Designing a minibinder for RimM

The binder covers a stretch of strands and loops, with a little helix, on ribosome maturation factor RimM from Chloroflexota. This surface mixes nonpolar side chains with polar and acidic ones. All structures and binding verdicts here come from computation, and none from experiment.

The target sequence, possibly a single domain, is: MSDKADLPEPKSTQSSQRGSVESSAEPHFLAVGRISRPHGVQGEVRVELLTDHPERFEWLEAIYVGEQNPRLVPIESVRHHQGVVLLKLAGYPSRTEAELLRGELLQVLEADAVPLAEDEYYLYRLIGVAVYTEDGKHLGRISEILETGANNVFVVEGEERQYLLPDIRDVVKEIDLESGRMTIHPMPGLLD

The 93-residue starting binder is: RRRYRRRRRRRDRRYRPNRELTREDALDFVEVAAEYLREKGYNFDFDKIMRRIEKAGIKLSPEELDQLLYAFQRKSPEEQEEKLDYFLRRLQQ

In silico complex, binder last:
């Protein structure tokens, strides 16, 4: 995990990295936000959202603070203000104390996250997945996912070239994380 | 400044197969792919290409935009210009 932190094209080939890093050996945290700065003088902080389910904050009674050594901190209140989540954590009664939280990562246990829907996957688990055409041709493995506001772009590293694939239904036909495979329909020109 | 983010941290970001692609989705795909290729050293000027298409008054479907991008991904700048000209002529028919 940690050595992948520093690579822009993370390890493409390092593999315990057989595509997925230790898929289920240990409990895992999911980042759901980062504290950007204090808000006001009563100890609230602004949260940069890192989750597709920001409403989860409204039902959490406590949250893990920190990346390397997460500690569980009770939540006193949550409110939404102009598209920003404002969080009040126990033990931080004023702006002076809240300043100590600047930059801290907010995490939940994966087991306690909003459940995945039946056709839904965590993006991070798609890294390293082997990509095949419906005809069975192996194109390579997903090395990066470029996140946009509307779409994702899968960067697939093959032996002799990259492929950039849109994450649309006409292209992505099947995902099987148990086998670590994704099946696509080749677009015109894709294989040239 | 970047139109996309690359992160290694396990975030609660989710993928769900998109049943229908909008035109905005297709344009975002082409823009992000072009920017990524430019960062990798390809001389691909997506903004210039899109301005030429817009000046021609042509509205592209998501599939047409995907075809344009795939045709350009592995081409030199000169080849890209030739393919753009060919593509625009086809759309005007």
């Amino acid at each position: 995990m940690s050595d992948k932190a520093d690579l822009p094209e993370p390890k493409s080939t390092q593999s315990s990295q057989r595509g997925s890093v230790e898929s289920s050996a240990e409990p895992h945290f999911l980042a759901v936000g980062r504290i950007s700065r204090p808000h006001g003088v009563q100890g609230e902080v602004r949260v940069e959202l890192l989750t597709d389910h920001p409403e989860r904050f409204e039902w959490l009674e406590a949250i893990y603070v920190g990346e390397q050594n997460p500690r569980l901190v009770p939540i006193e209140s949550v409110r939404h203000h102009q598209g920003v989540v404002l969080l009040k954590l126990a033990g931080y009664p004023s702006r002076t104390e809240a300043e100590l939280l600047r930059g801290e990562l907010l995490q939940v246990l994966e087991a306690d996250a909003v459940p995945l829907a039946e056709d839904e996957y965590y993006l991070y688990r798609l890294i390293g997945v082997a990509v095949y055409t419906e005809d069975g041709k192996h194109l390579g493995r997903i090395s990066e996912i470029l996140e946009t506001g509307a779409n994702n772009v899968f960067v697939v590293e093959g032996e002799e070239r990259q492929y950039l694939l849109p994450d649309i239904r006409d292209v992505v036909k099947e995902i099987d994380l148990e086998s670590g495979r994704m099946t696509i329909h080749p677009m015109p020109g894709l294989l040239d | 400044r970047r139109r996309y983010r690359r992160r290694r941290r396990r975030r609660d970001r989710r993928y769900r197969p998109n049943r229908e692609l909008t035109r905005e989705d297709a344009l975002d795909f082409v823009e992000v792919a072009a920017e990524y290729l430019r960062e990798k050293g390809y001389n691909f000027d997506f903004d210039k290409i899109m301005r030429r298409i817009e000046k021609a008054g042509i509205k592209l479907s998501p599939e047409e935009l995907d075809q344009l991008l795939y045709a350009f991904q592995r081409k030199s700048p000169e080849e890209q210009e030739e393919k753009l000209d060919y593509f625009l002529r086809r759309l005007q028919q």

Each mutant is built on and compared with the template, the best design so far. The first template is the starting binder, which has no reliable modelled position on RimM.

Problem: What does R8->K do in the binder's arginine-rich opening loop?

Solution: Predicted affinity is essentially unchanged. The swap keeps a long, positive side chain, and neither version docks reliably. The template stays.

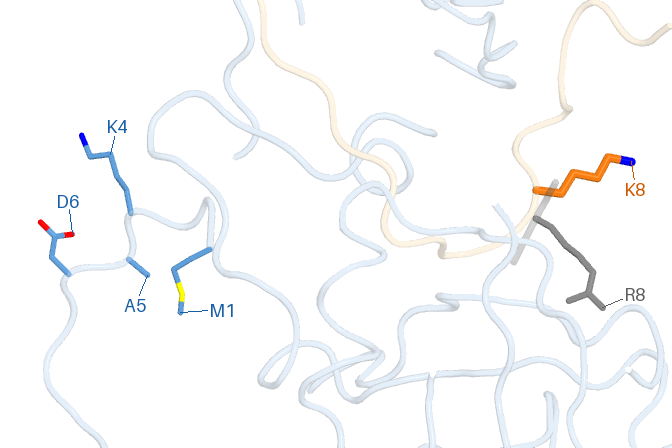
R8->K near target M1, K4, A5 and D6, with the old side chain in gray, the new one in orange and target residues in blue. Only one of the repeated predictions is pictured each time, with dashes for its possible hydrogen bonds; the text goes by what most predictions agree on, which may be fewer bonds.

Problem: How does R6->V, in the same loop, compare?

Solution: It is predicted to be tolerated. A small, branched hydrocarbon replaces a positive charge, but the binder still finds no definite position, and the swap is not kept.

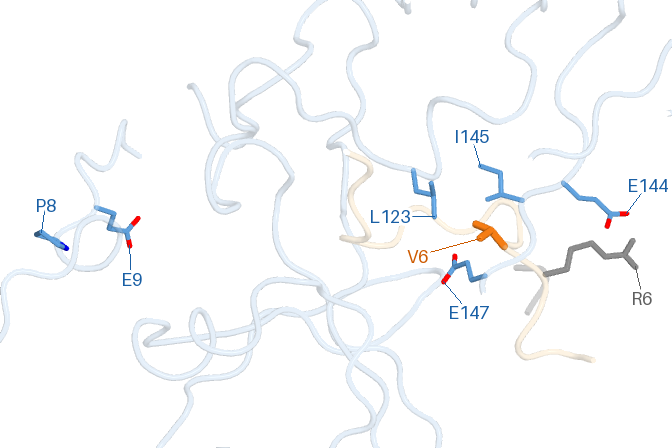
R6->V with target L123, E144, I145 and E147.

Problem: What follows from reversing a charge with R8->D?

Solution: The modelled interface holds level. Aspartate makes no lasting contact with RimM, which suggests that charge matters little here. The template is unchanged.

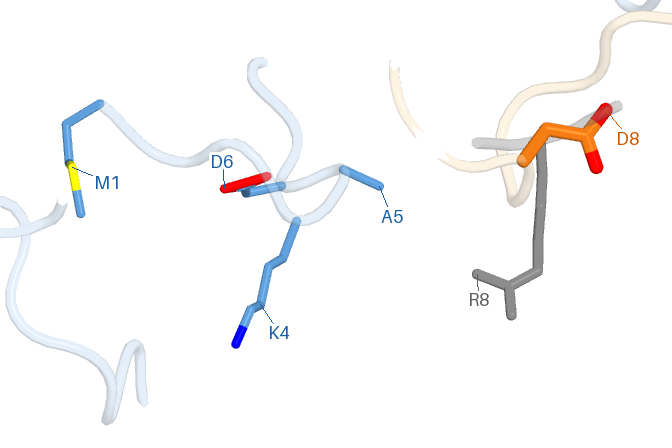
R8->D with target M1, K4, A5 and D6.

Problem: What is the effect of R14->W + R19->M, in the binder's short strand and the loop after it?

Solution: Predicted affinity is lower. Two positive side chains become largely nonpolar ones, but with no trustworthy pose before or after, contacts cannot assign the loss to either. Both are dropped.

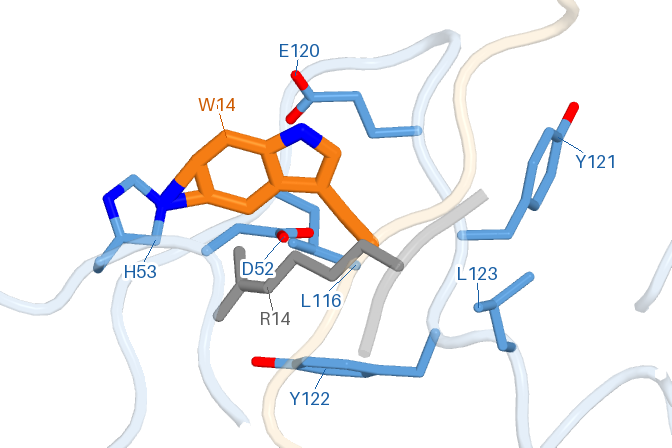
R14->W with target D52, H53, L116, E120 and Y122.

Problem: How does the opening loop respond to Y4->H + R6->F?

Solution: The pair is predicted to be roughly neutral. One ring is exchanged and another replaces a charge, yet the binder's placement remains uncertain. Neither swap is carried forward.

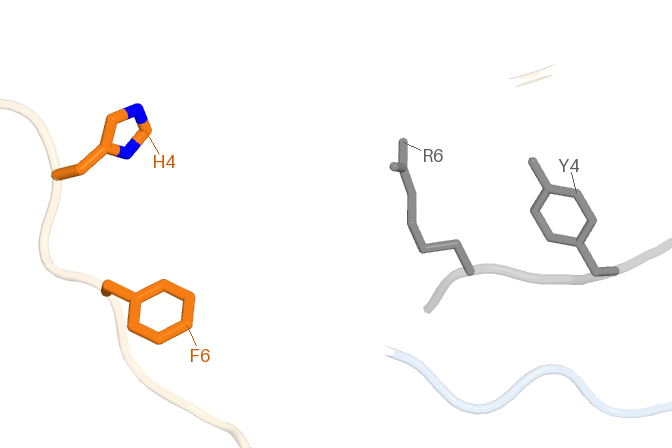
Y4->H + R6->F, with the old binder laid onto the new pose and no target residue close enough to draw.

Problem: What about R5->Q + R14->F, in the loop and strand respectively?

Solution: The modelled interface deteriorates, and the pair is discarded. No dependable contacts explain why. Both mutants that have lost ground remove binder R14, although each also carries another swap.

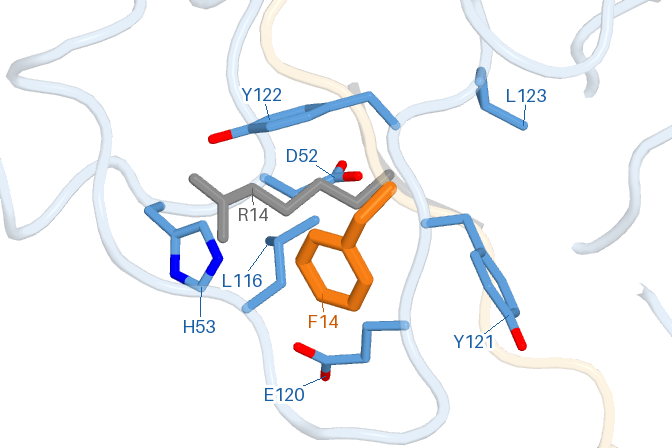
R14->F with target D52, H53, L116, E120 and Y122.

Problem: What happens when D12->E lengthens an acidic side chain in the binder's strand?

Solution: Predicted affinity stays about the same. Unlike the template, this mutant shows defined contacts. Binder E12 pairs its backbone with target A31 and D52, hydrogen-bonds to target T51 and V114, forms a salt bridge with target R56, and rests against target L30, V32 and Y122. These bring no overall gain, so aspartate stays.

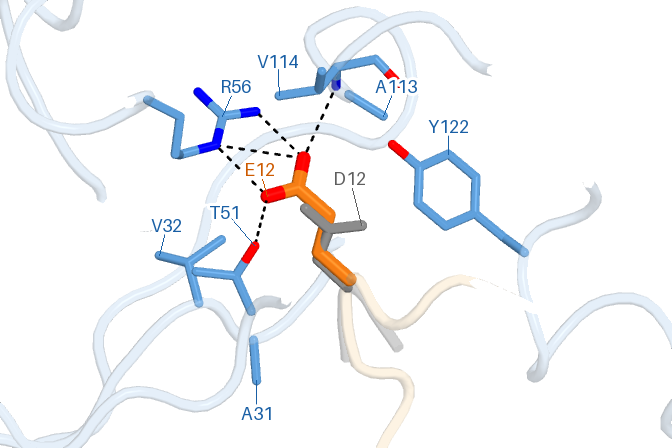
D12->E with target A31, V32, T51, R56, V114 and Y122.

Problem: How does R14->Q fare by itself?

Solution: It is predicted to be damaging and is not kept. Neither pose is reliable, but this time the loss belongs to position 14 alone. Glutamine remains polar, so arginine's charge or reach may be what is missing.

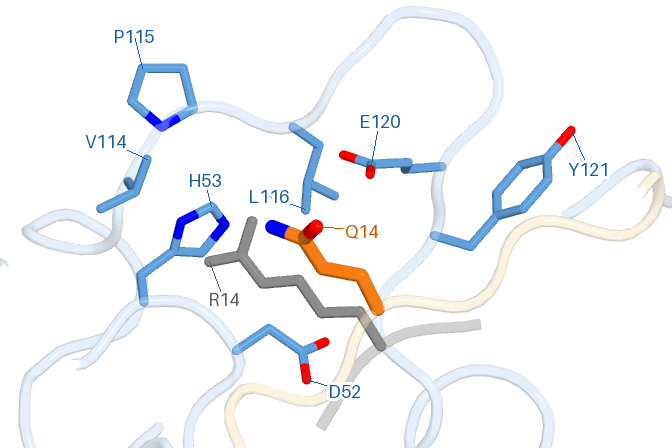
R14->Q with target D52, H53, V114, L116 and E120.

Problem: And the long, nonpolar side chain of R14->M?

Solution: Predicted affinity is lower, again without a settled pose. Every replacement tried here removes the positive charge, so a reasonable inference is that this position needs one to face an acidic part of RimM. The template keeps R14.

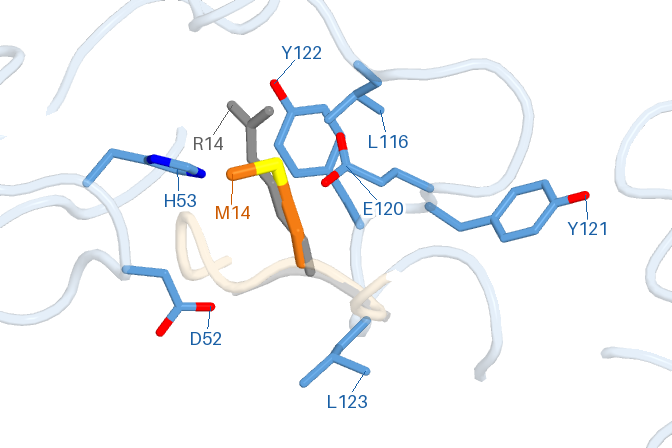
R14->M with target D52, H53, L116, E120 and Y122.

Problem: What comes of R8->W + Y15->F, in the loops flanking the binder's strand?

Solution: The pair is predicted to be tolerated, with no gain to carry forward. Where the template has no defined contacts, binder W8 leans on target I127. Binder F15 pairs its backbone with target Y121 and sits among target L123, L126, F154, D167, V172 and I175, a mostly nonpolar setting that suits a ring.

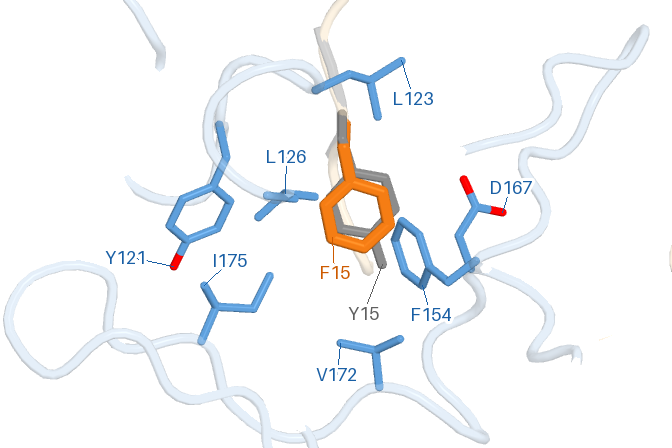
Y15->F with target Y121, L123, L126, F154, D167, V172 and I175.

Problem: What does R8->F do alone?

Solution: The modelled interface is little changed, and the template stays. The ring finds no persistent partner on RimM. Positive, negative and aromatic replacements have all made little difference, suggesting that position 8 contributes little.

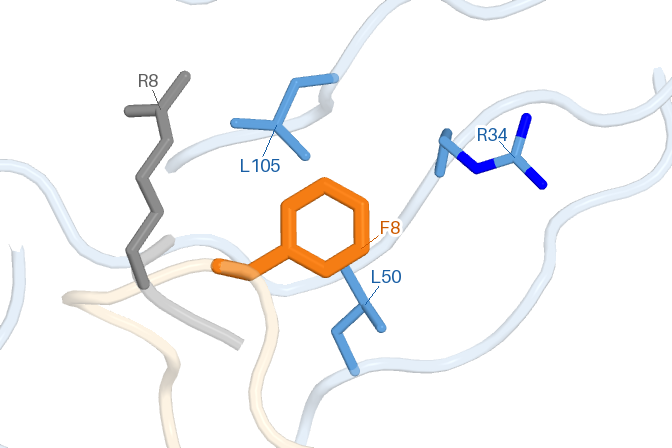
R8->F with target R34, L50 and L105, the old binder laid onto the new pose.

Problem: What is the result of K40->Q in the binder's first helix?

Solution: The modelled interface improves greatly, and this mutant becomes the template. The previously unplaced binder now has a defined pose, in which Q40 hydrogen-bonds to target Q162. A neutral amide can both donate and accept hydrogen bonds, while lysine only donates, which may make it a better partner for glutamine. That bond alone hardly explains so large a gain.

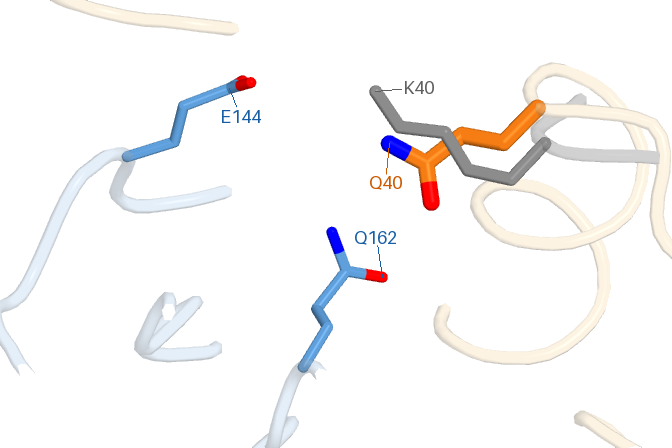
K40->Q with target E144 and Q162.

Problem: On this template, what does D12->E + Y42->E do?

Solution: Predicted affinity is much lower, and both swaps are dropped. Binder D12 pairs its backbone with target A31, L50 and D52. E12 reaches target R56, V114 and Y122 but gives up the L50 pairing, while neighbouring binder R13 loses its contacts with target L49 and L50. Position 42, in a loop, has no stable target contact as either residue, so any effect there may be indirect. This mutant cannot separate the two swaps.

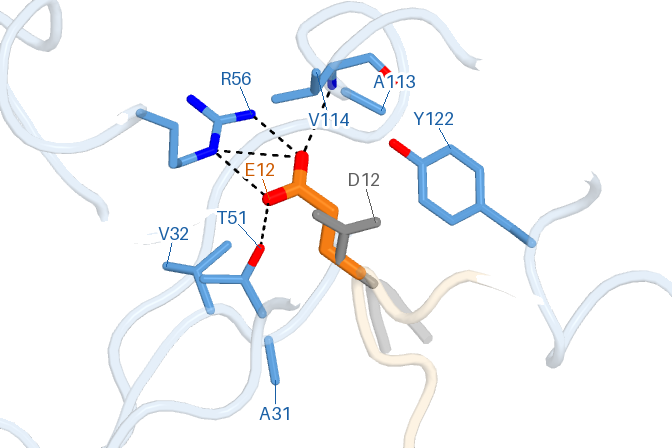
D12->E with target A31, V32, T51, R56, V114 and Y122.

Problem: What happens with P17->R, in the loop beyond the binder's strand?

Solution: The swap is predicted to be damaging, so proline stays. Binder P17 only grazes target D119 and R169, whereas arginine lies against target V172 and K173 and hydrogen-bonds to the K173 backbone. Other contacts appear elsewhere, but binder R6 leaves target E144 and binder L69 leaves target L164. Proline's rigid ring may help hold the loop in shape, or arginine may be poorly suited to these positive neighbours.

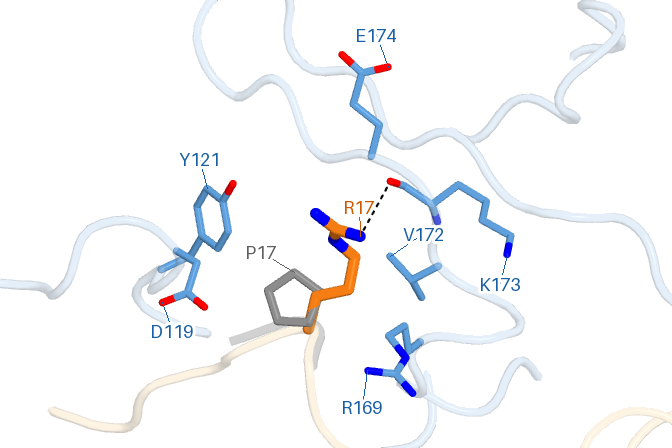
P17->R with target D119, R169, V172 and K173.

Problem: What does D12->E do alone, now that the template carries Q40?

Solution: The modelled interface deteriorates, and D12 is retained. Glutamate again gains the salt bridge to target R56 and loses backbone pairing with target L50. Binder R13 also loses its hold on target L49 and L50 and a hydrogen bond to target T51. The longer side chain seems to disturb the strand's fit, a cost that may not have shown against the poorly placed starting binder. The loss is smaller than with Y42->E included, suggesting that swap does harm of its own.

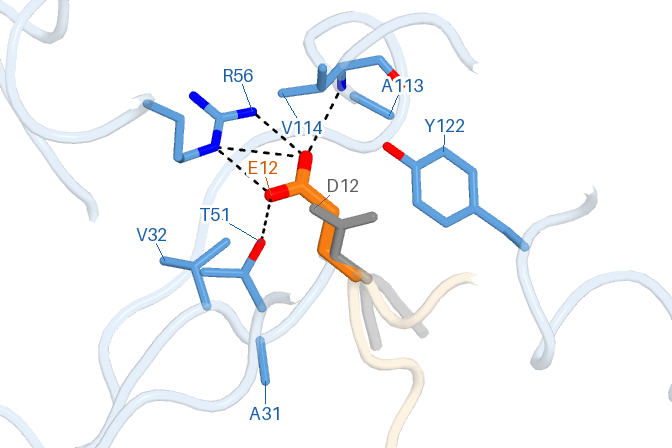
D12->E with target A31, V32, T51, R56, V114 and Y122.

Problem: What is the effect of F29->Q + Y70->I, in the binder's first and third helices?

Solution: Predicted affinity is much higher, and this mutant becomes the template. Binder F29 lies against target V153, L164, L165 and P166. Q29 keeps V153, adds target N151, and hydrogen-bonds to target D167 and the N152 backbone. Binder Y70 rests on target R161, whereas I70 meets the nonpolar target residues P166, M187 and L190.

The binder also shifts, bringing its R19, L21 and D28 onto target A150, N151 and T148, while its Y4 and R6 leave target L146 and E144. An amide among polar groups and a hydrocarbon on a greasy patch both make chemical sense, but neither swap can be credited separately.

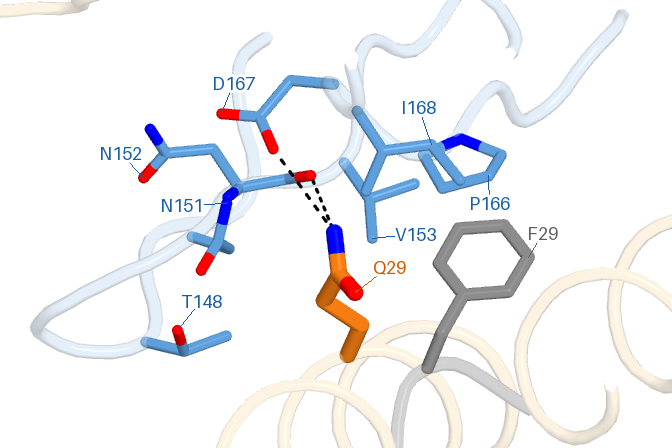
F29->Q with target T148, N151, N152, V153, P166 and D167.

Problem: How does R6->A + Y36->E fare, in the opening loop and first helix?

Solution: The pair is predicted to be severely damaging and is not kept. The binder no longer docks reliably. Its R6 has no lasting target contact in the template, but its Y36 hydrogen-bonds to target E144 and Q162 and covers target L146, V155 and L164. Glutamate removes that ring and would put a negative charge near E144. Y36->E is therefore the likelier cause, though it is not tested alone.

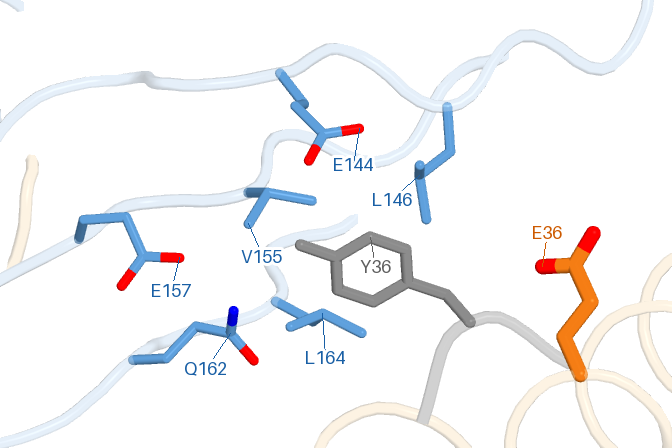
Y36->E with target E144, L146, V155, E157, Q162 and L164, the mutant laid onto the earlier design's pose.

The best design overall carries K40->Q + F29->Q + Y70->I, with a confidently modelled interface and far higher predicted affinity than the start.

Its sequence is: RRRYRRRRRRRDRRYRPNRELTREDALDQVEVAAEYLREQGYNFDFDKIMRRIEKAGIKLSPEELDQLLIAFQRKSPEEQEEKLDYFLRRLQQ

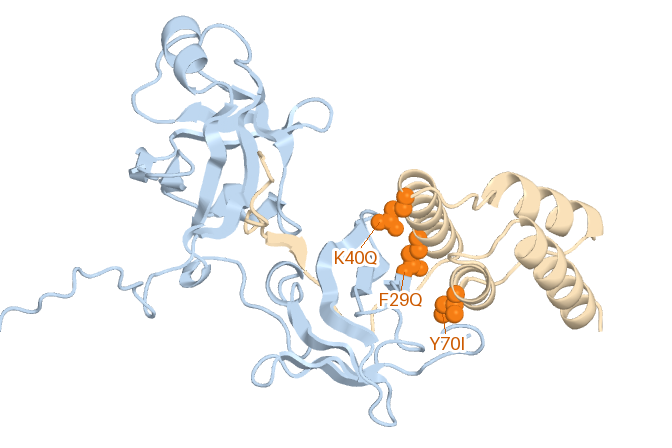
The whole final complex, with the target in pale blue, the binder in pale orange and side chains that differ from the start as orange spheres.

The predictions favor a binder that grips RimM with both an extended segment and helices. In the extended segment, they favor a short aspartate at binder position 12, pairing through its backbone with target A31, L50 and D52. Arginine suits position 14, where it forms a salt bridge with target E120, consistent with the losses when it is replaced. Binder R13, never swapped, bridges to target D52 and E147. An aromatic ring at binder 15 fits the pocket around target L126, F154, V172 and I175, and proline is preferred to arginine at 17.

On the helices, the predictions favor glutamine at binder 40 beside target Q162, and probably tyrosine at 36, which supplies both a ring for target L146, V155 and L164 and hydrogen bonds. They favor, as a pair, glutamine at binder 29 for target N152 and D167 and isoleucine at 70 for target P166, M187 and L190.

The changes to avoid, by these predictions, are removing the charge at binder 14, lengthening the acid at 12, putting arginine at 17 and, less certainly, introducing glutamate at 36 or 42. Swaps at binder 6 and 8 offer little, and a new contact is worth having only if the rest of the modelled interface keeps its fit.